Interviewer: The target is a DUF3785 domain-containing protein from Eubacteriales, possibly just one domain of it: MNYTFIHENKEYVLSNDNCEGLFFEDENEITGLSFDIILEALNNSNDVNFSNEYYVGKCQCGEQEKINKSYRYLEYHFYIYTKNNTYVINTISKEYENTSFNKLFNLGKVDDSYIINVTVCPICGLYAIEVSQCTV

The starting design is a 78-residue minibinder: MKKIIVTLRPYDEDPDLYRMIVRNSKGRVVFKDYIDKDEADEETIKAVLAGFLDFYGLKLDEFEVEIEFNYDFDELPR

Computed backbone of the complex, before any changes:
């Protein structure tokens, strides 16, 4: 499955061929979460909007120019909730409308929250997906 | 009382905006947004934060809110 978006009149395609990987904080893989599930969530949402974000790490393509000690990427993030380390729902889905983490937690349906961070090199289109625990 | 740390830094793409970064007491980022520099007073920052916390069914008065402006900003480490 591919996800396609336009930013500043340039088209970006997120596919298996240009993914650097799906990375989990502390190597804590989440059961039932996959690359395809994340791309499906992006495709099924009307509110995905990538924007500029700046990071110290240079893309492996080597083509980026440094701006103020950093490199410009396109970034989007959303949240997923889990139960016993197993994926349950994402926050950009229709299933999530009119609910919240706390409501689902009180029903015993979820017990943890994670940030899904999608970062795209604006030059070559390589992208990475990073999963980090979200605890407020 | 749990602590929430809100950091505001200039946004290079739009000189009228701050990047608003919200961290928990362990320093982990839990929320990112933008806010107009002209509207970045404490009341407005707390209103945006309250909207995010409501997403989790939480109230702002449950947290000690620490607001900082980072004008000597380093980039996000990632």
């Amino acid at each position: 499955m591919n996800y396609t978006f336009i930013h500043e009149n340039k088209e970006y395609v997120l596919s298996n061929d240009n993914c650097e990987g799906l990375f989990f904080e502390d190597e804590n893989e989440i059961t039932g979460l996959s690359f395809d599930i994340i791309l499906e969530a992006l495709n099924n949402s009307n509110d995905v909007n990538f924007s500029n974000e700046y990071y110290v790490g240079k893309c492996q393509c080597g083509e980026q120019e440094k701006i103020n000690k950093s490199y410009r990427y396109l970034e989007y993030h959303f949240y997923i909730y889990t139960k016993n380390n197993t994926y349950v729902i994402n926050t950009i889905s229709k299933e999530y409308e009119n609910t919240s983490f706390n409501k689902l937690f009180n029903l015993g349906k979820v017990d943890d929250s994670y940030i899904i961070n999608v970062t795209v090199c604006p030059i070559c289109g390589l992208y990475a997906i990073e999963v980090s625990q979200c605890t407020v | 009382m749990k602590k929430i740390i809100v950091t505001l830094r200039p946004y290079d793409e739009d000189p009228d905006l701050y990047r608003m970064i919200v961290r928990n007491s362990k320093g982990r980022v839990v929320f990112k947004d933008y806010i107009d520099k002209d509207e970045a007073d404490e009341e407005t920052i707390k209103a945006v934060l309250a909207g995010f916390l409501d997403f989790y069914g939480l109230k702002l008065d449950e947290f000690e809110v620490e607001i900082e402006f980072n004008y000597d900003f380093d980039e996000l480490p990632r």

What does the site look like?

Designer: The target's strands present aromatics such as Tyr55 and Tyr79 along with acidic Glu53 and Glu75. Helical Tyr96 and Phe101 and the tail ending in Val136 extend that surface. All structures and outcomes here are computed, with nothing measured experimentally.

Interviewer: What does F55K, in the binder's helix, do?

Designer: The modelled interaction gets weaker. An aromatic ring gives way to a positive charge, but neither the start nor this candidate docks reliably, so contacts cannot explain it.

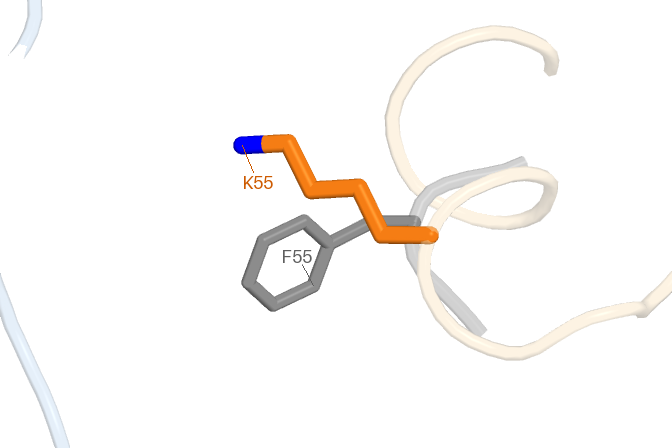
F55K, overlaid on the new pose with the old side chain gray and the new orange, has no target residue (otherwise blue) near enough to draw. Dashes in these pictures mark polar contacts in a single prediction; a bond that most other predictions lack is treated as absent in the text.

Interviewer: And V30Y, in the third strand?

Designer: It also weakens the modelled interaction. Tyrosine is much bulkier than valine, but with no trustworthy pose the cause stays open.

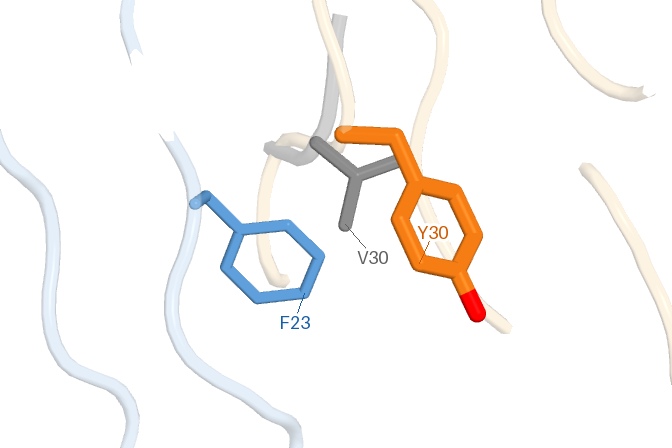
V30Y is overlaid on the new pose, with target Phe23.

Interviewer: What about R19I/Y34W/Y56R/E75D, spanning strands, helix and a loop?

Designer: The modelled interaction is weaker again. Charges and rings change together and the binder's placement remains uncertain, so no single replacement can be blamed.

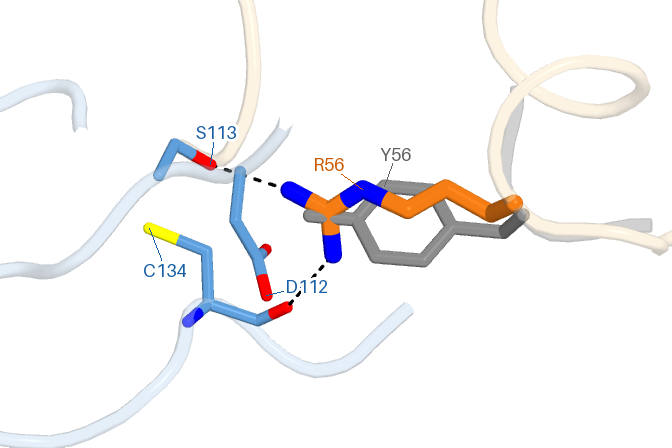
Y56R is overlaid on the new pose, with target Asp112, Ser113 and Cys134.

Interviewer: How does R78P fare, at the binder's C-terminus?

Designer: The modelled interaction is essentially unchanged, and there is still no dependable pose. The start remains the working design.

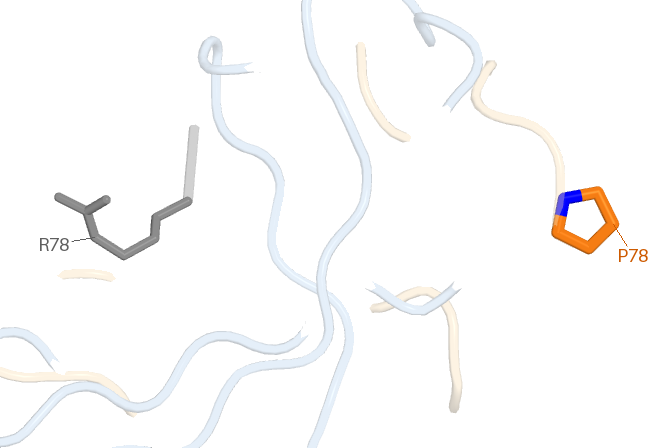
R78P is overlaid on the new pose, with no target residue nearby.

Interviewer: And F31L, in the third strand?

Designer: The modelled interaction gets stronger, and this becomes the working design. A credible pose appears, with binder Leu31 just grazing target Tyr79. So faint a contact hardly explains the gain; perhaps the smaller side chain lets the strand settle against the target.

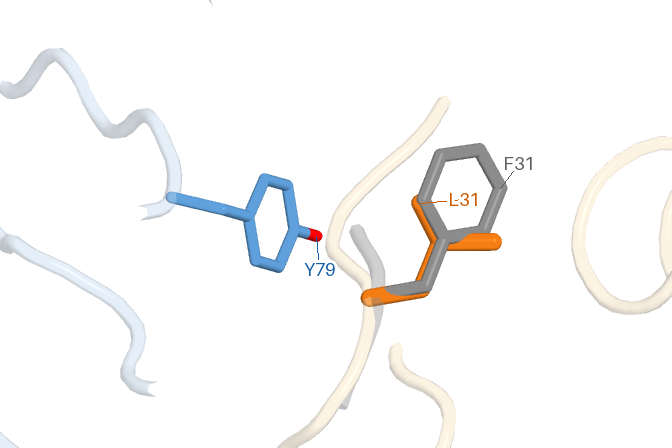
F31L is shown with target Tyr79.

Interviewer: What happens with E13K, a charge reversal in a loop?

Designer: It weakens the modelled interaction. Binder Glu13 lies near target Glu8, so lysine might seem a relief from repulsion. But the glutamate also rests against target Asn52 and hydrogen-bonds to it, which may matter more, since the pose becomes uncertain.

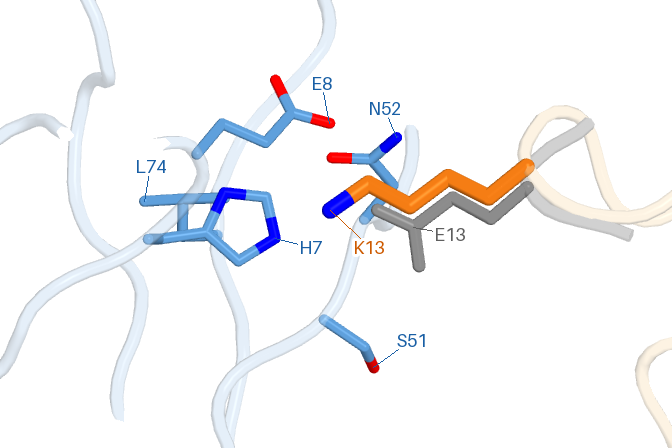
E13K is laid onto the earlier pose, with target Glu8 and Asn52.

Interviewer: What about K2Q/R9P/V30L/E75K, mostly in strands?

Designer: The modelled interaction gets much weaker, with no reliable docking. Previously, binder Arg9 forms a salt bridge with target Glu53, while binder Val30 makes a backbone hydrogen bond to target Tyr79 and nestles against Cys134 and Val136. Proline removes the charge and may distort its strand, though its effect is not isolated.

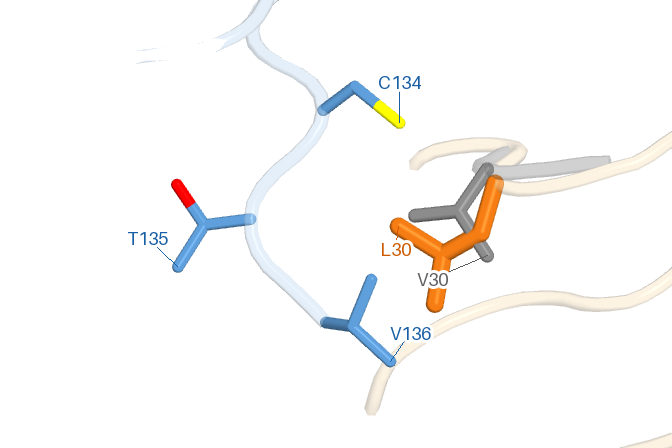
V30L is laid onto the earlier pose, with target Cys134, Thr135 and Val136.

Interviewer: And R9Q/Y34V/Y71R/F73S, across the strands and tail?

Designer: This gives a far weaker modelled interaction and an unresolved pose. Neutral glutamine cannot keep the salt bridge to target Glu53. Also replaced are the binder rings at 34, which brushes target Ser51, and 73, which skims target Tyr54, Asn68 and Ser70. These losses may add up.

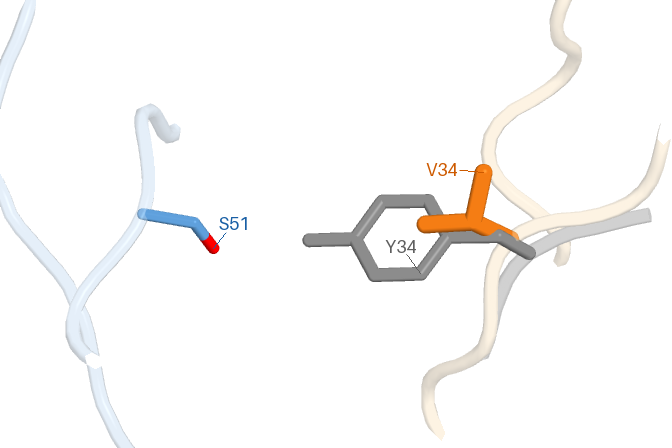
Y34V is laid onto the earlier pose, with target Ser51.

Interviewer: How about K2Q/N24Y/L76F/R78N, mainly in loops?

Designer: The modelled interaction weakens sharply, and placement becomes unclear. Binder Asn24 hydrogen-bonds to the backbone of target Thr135, a role tyrosine may be too long to fill. The other replaced residues make marginal contact at most, though they could contribute.

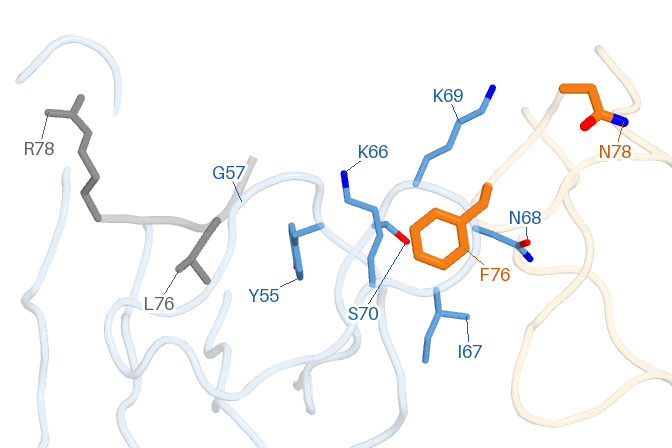
L76F/R78N is laid onto the earlier pose, with target Tyr55, Gly57 and Lys66 through Ser70.

Interviewer: What does K2P/R9E/R19F/Y71F do?

Designer: It leaves the modelled interaction much weaker, without a settled pose. From the binder's strands, Arg9 pairs with target Glu53, and Arg19 with target Glu53 and Glu75. Offering that acidic patch a glutamate and a phenylalanine plausibly trades attraction for repulsion.

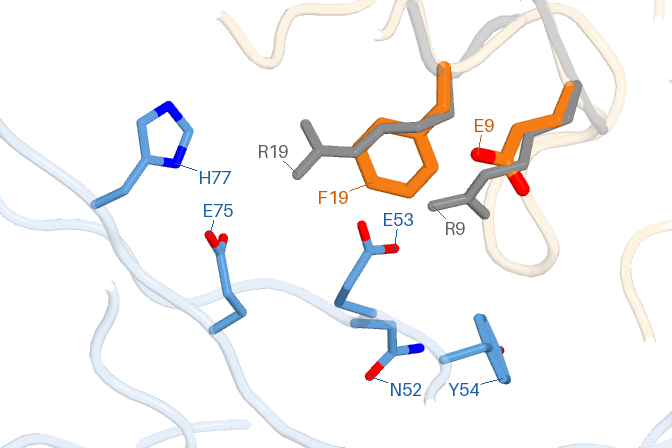
R9E/R19F is laid onto the earlier pose, with target Glu53, Glu75 and His77.

Interviewer: And K2H/R28F/F55Y/L76I?

Designer: The modelled interaction gets far weaker, and docking is uncertain. Phenylalanine cannot reproduce the salt bridge from binder loop residue Arg28 to target Glu25. Binder Phe55 lies against target Thr91 and Tyr96, where an added hydroxyl might not fit. Either could matter.

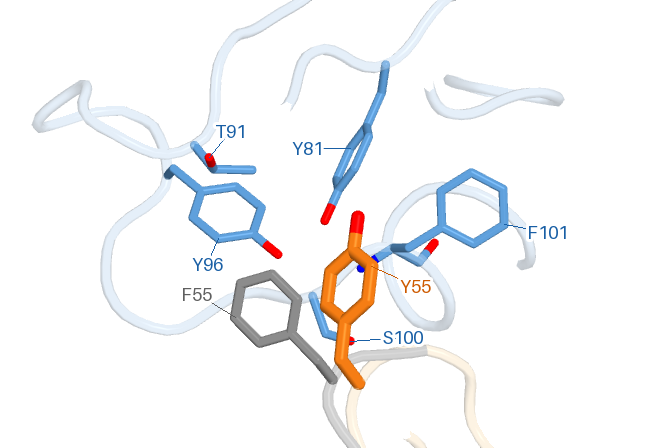
F55Y is laid onto the earlier pose, with target Tyr81, Thr91 and Tyr96.

Interviewer: What about R19K/L53M/F55I/P77H?

Designer: Again the modelled interaction weakens greatly, leaving no clear pose. Lysine keeps the charge but lacks arginine's broad guanidinium group, which may help span target Glu53 and Glu75. In the binder's helix, branched isoleucine changes the shape facing target Tyr96. Their effects cannot be separated from the rest.

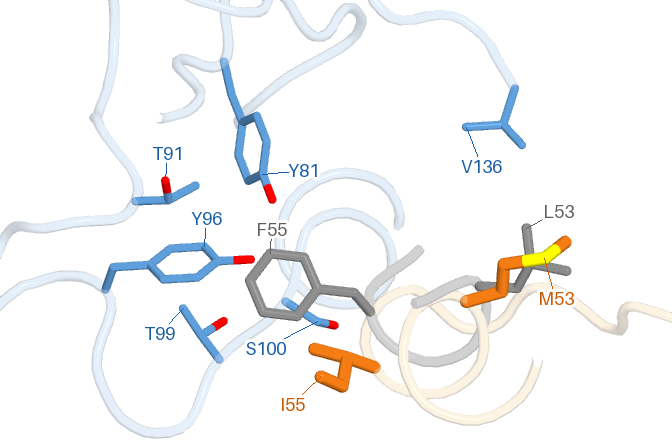
L53M/F55I is laid onto the earlier pose, with target Tyr81, Tyr96 and Val136.

Interviewer: How does E13H/Y56S/P77I/R78W fare?

Designer: Its modelled interaction is much weaker, its pose doubtful. The binder's helical Tyr56 sits against target Phe101, Ser113 and Val136 and hydrogen-bonds to Ser113. Serine keeps a hydroxyl but probably lacks the reach. Binder Glu13, the partner of target Asn52, goes too.

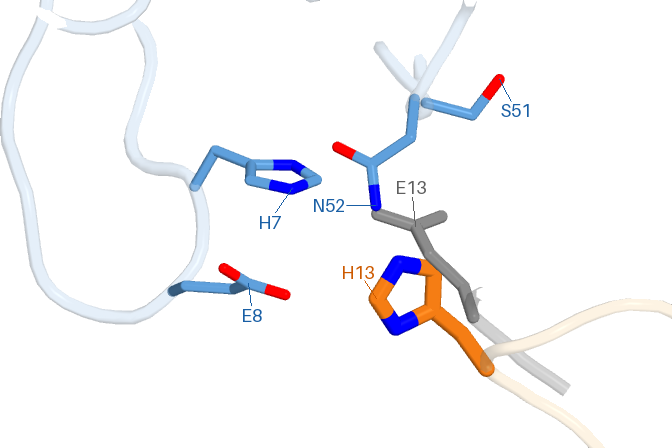
E13H is shown with target His7, Glu8, Ser51 and Asn52.

Interviewer: And V30S/L31Y/F55Y/Y56M, in the third strand and helix?

Designer: The modelled interaction becomes far weaker, with no convincing placement. Serine offers less nonpolar surface to target Cys134 and Val136, and methionine lacks the hydroxyl that bonds to target Ser113. Binder position 31 also regains a ring, possibly undoing the benefit of leucine.

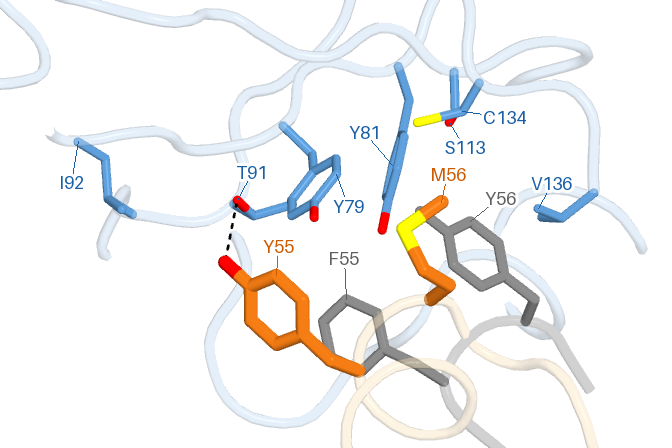
F55Y/Y56M is shown with target Tyr79, Tyr81, Ser113 and Val136.

Interviewer: What comes of R9L/K32G/Y34M/F52L?

Designer: A much weaker modelled interaction, and no dependable pose. The salt bridges from binder Arg9 and Lys32 to target Glu53 and Glu75, respectively, are no longer possible, and glycine may loosen the third strand. The binder's helix also gives up the Phe52 ring that lies on target Tyr79 and Val136.

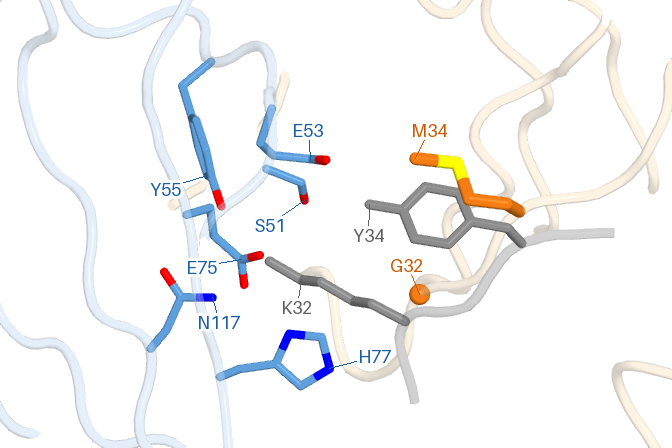
K32G/Y34M is shown with target Ser51, Glu75 and His77.

Interviewer: What about F55N, in the helix?

Designer: The modelled interaction gets much stronger, and F55N joins F31L in the working design. Phenylalanine offers packing against target Thr91 and Tyr96, plus a backbone hydrogen bond with Phe101. Asparagine hydrogen-bonds to target Tyr81, Tyr96 and the Phe101 backbone and rests against Ser100, while its own backbone pairs with those of Phe101 and Asn102. This aromatic patch apparently suits a compact amide that can both donate and accept hydrogen bonds. Polarity alone may not suffice, given lysine's result in the starting design.

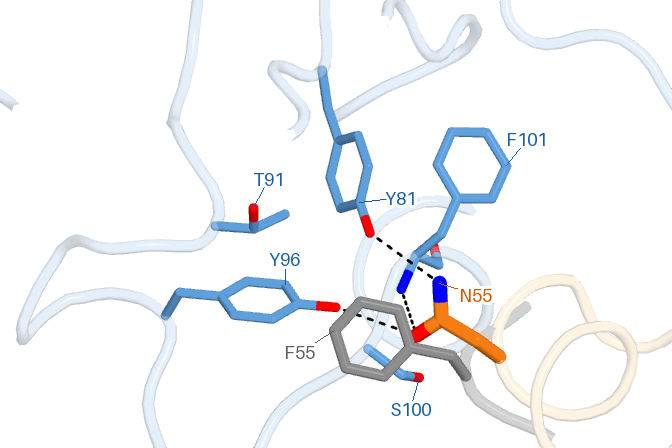
F55N is shown with target Tyr81, Thr91, Tyr96, Ser100 and Phe101.

Interviewer: And R28K/F63Y/D74S/E75P, in loops and the fourth strand?

Designer: Together they strengthen the modelled interaction, and all enter the working design. Binder Lys28 keeps the salt bridge to target Glu25 but drops Asp26, while binder Tyr63 preserves packing against target Val136. Binder Ser74 gives up aspartate's contacts with target Tyr55 and Val56, but Pro75 covers both and target Ser70, where glutamate reaches only Val56.

Elsewhere, binder Tyr11 and Glu13 gain contact with target Ser51, binder Leu76 trades target Tyr73 for Glu53, and binder Pro77 leaves target Glu130. Proline may stiffen the tail usefully, but no replacement earns the credit alone.

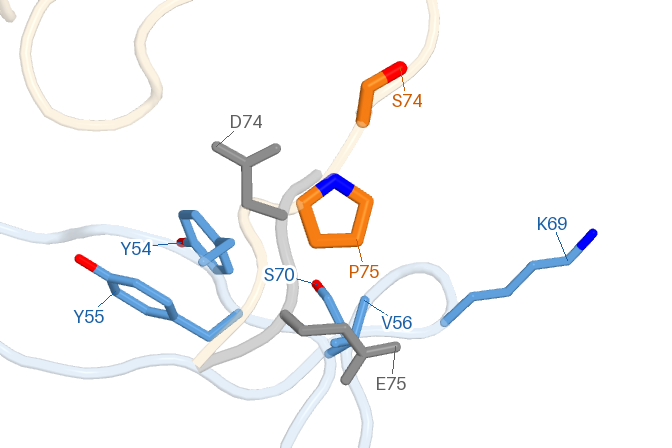
D74S/E75P is overlaid on the new pose, with target Tyr55, Val56 and Ser70.

Interviewer: What does L53V/N55A/G57A/L58V do, around the helix's end?

Designer: The modelled interaction gets far weaker, and the pose shifts. Binder Ala55 makes only a backbone hydrogen bond to target Tyr81 in place of asparagine's network. The shorter valines largely lose target Val136, and binder Ala57 makes just glancing contacts. Binder Asp12, Glu13 and Phe52 also lose their links to target Asn52, His7 and Val136, respectively, suggesting that local changes spread across the interface.

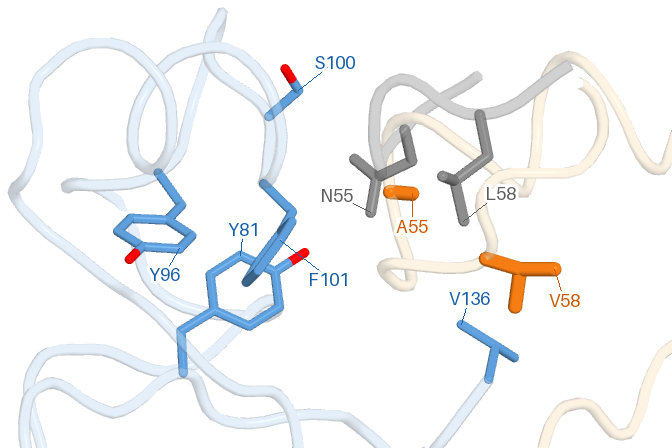
N55A/L58V is shown with target Tyr81, Tyr96, Phe101 and Val136.

Interviewer: And R78G, at the C-terminus?

Designer: It makes the modelled interaction much weaker and the pose unreliable. In this working design, binder Arg78 forms a salt bridge with target Glu20, lies along Tyr55, Tyr73 and Thr119, and hydrogen-bonds to Tyr73 and Thr119. Glycine has no side chain for that. R78P is probably harmless in the starting design because the arginine has no established partners there.

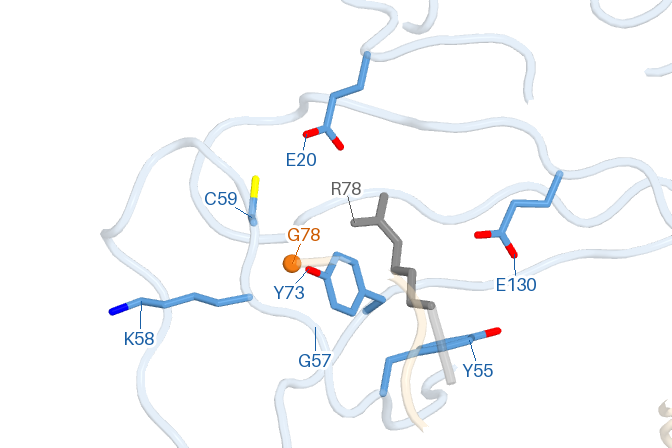
R78G is laid onto the earlier pose, with target Glu20, Tyr55 and Tyr73.

Interviewer: Which design comes out best overall?

Designer: The one carrying R28K/F31L/F55N/F63Y/D74S/E75P, with a confidently predicted interface and a far stronger modelled interaction than the start: MKKIIVTLRPYDEDPDLYRMIVRNSKGKVVLKDYIDKDEADEETIKAVLAGFLDNYGLKLDEYEVEIEFNYDFSPLPR

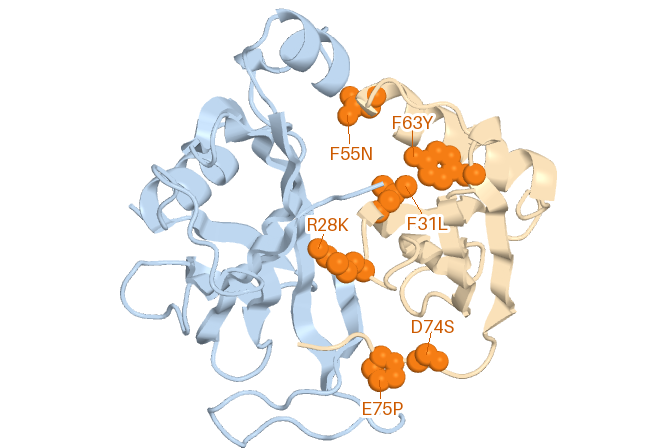
The final complex shows the target in pale blue, the binder in pale orange and side chains changed from the start as orange spheres.

Interviewer: So what does this target want from a binder?

Designer: Single replacements give the clearest evidence. The predictions favor leucine over phenylalanine at binder position 31, asparagine at 55 for target Tyr81 and Tyr96, glutamate at 13 beside target Asn52 and, once the tail is docked, arginine at 78 for target Glu20.

Contacts and grouped replacements suggest more tentatively that binder positions 9, 19 and 32 need positive charges facing target Glu53 and Glu75, as does 28 facing target Glu25. The models also favor binder Val30, Phe52, Leu53, Leu58 and Tyr63 around target Val136, binder Tyr56 against target Phe101 and Ser113, and binder Pro75 and Leu76 along target Tyr55.

They argue against removing those charges, shrinking the nonpolar cluster, or putting proline or glycine in the contacting strands. A position that seems dispensable before the binder docks may carry the interface afterwards.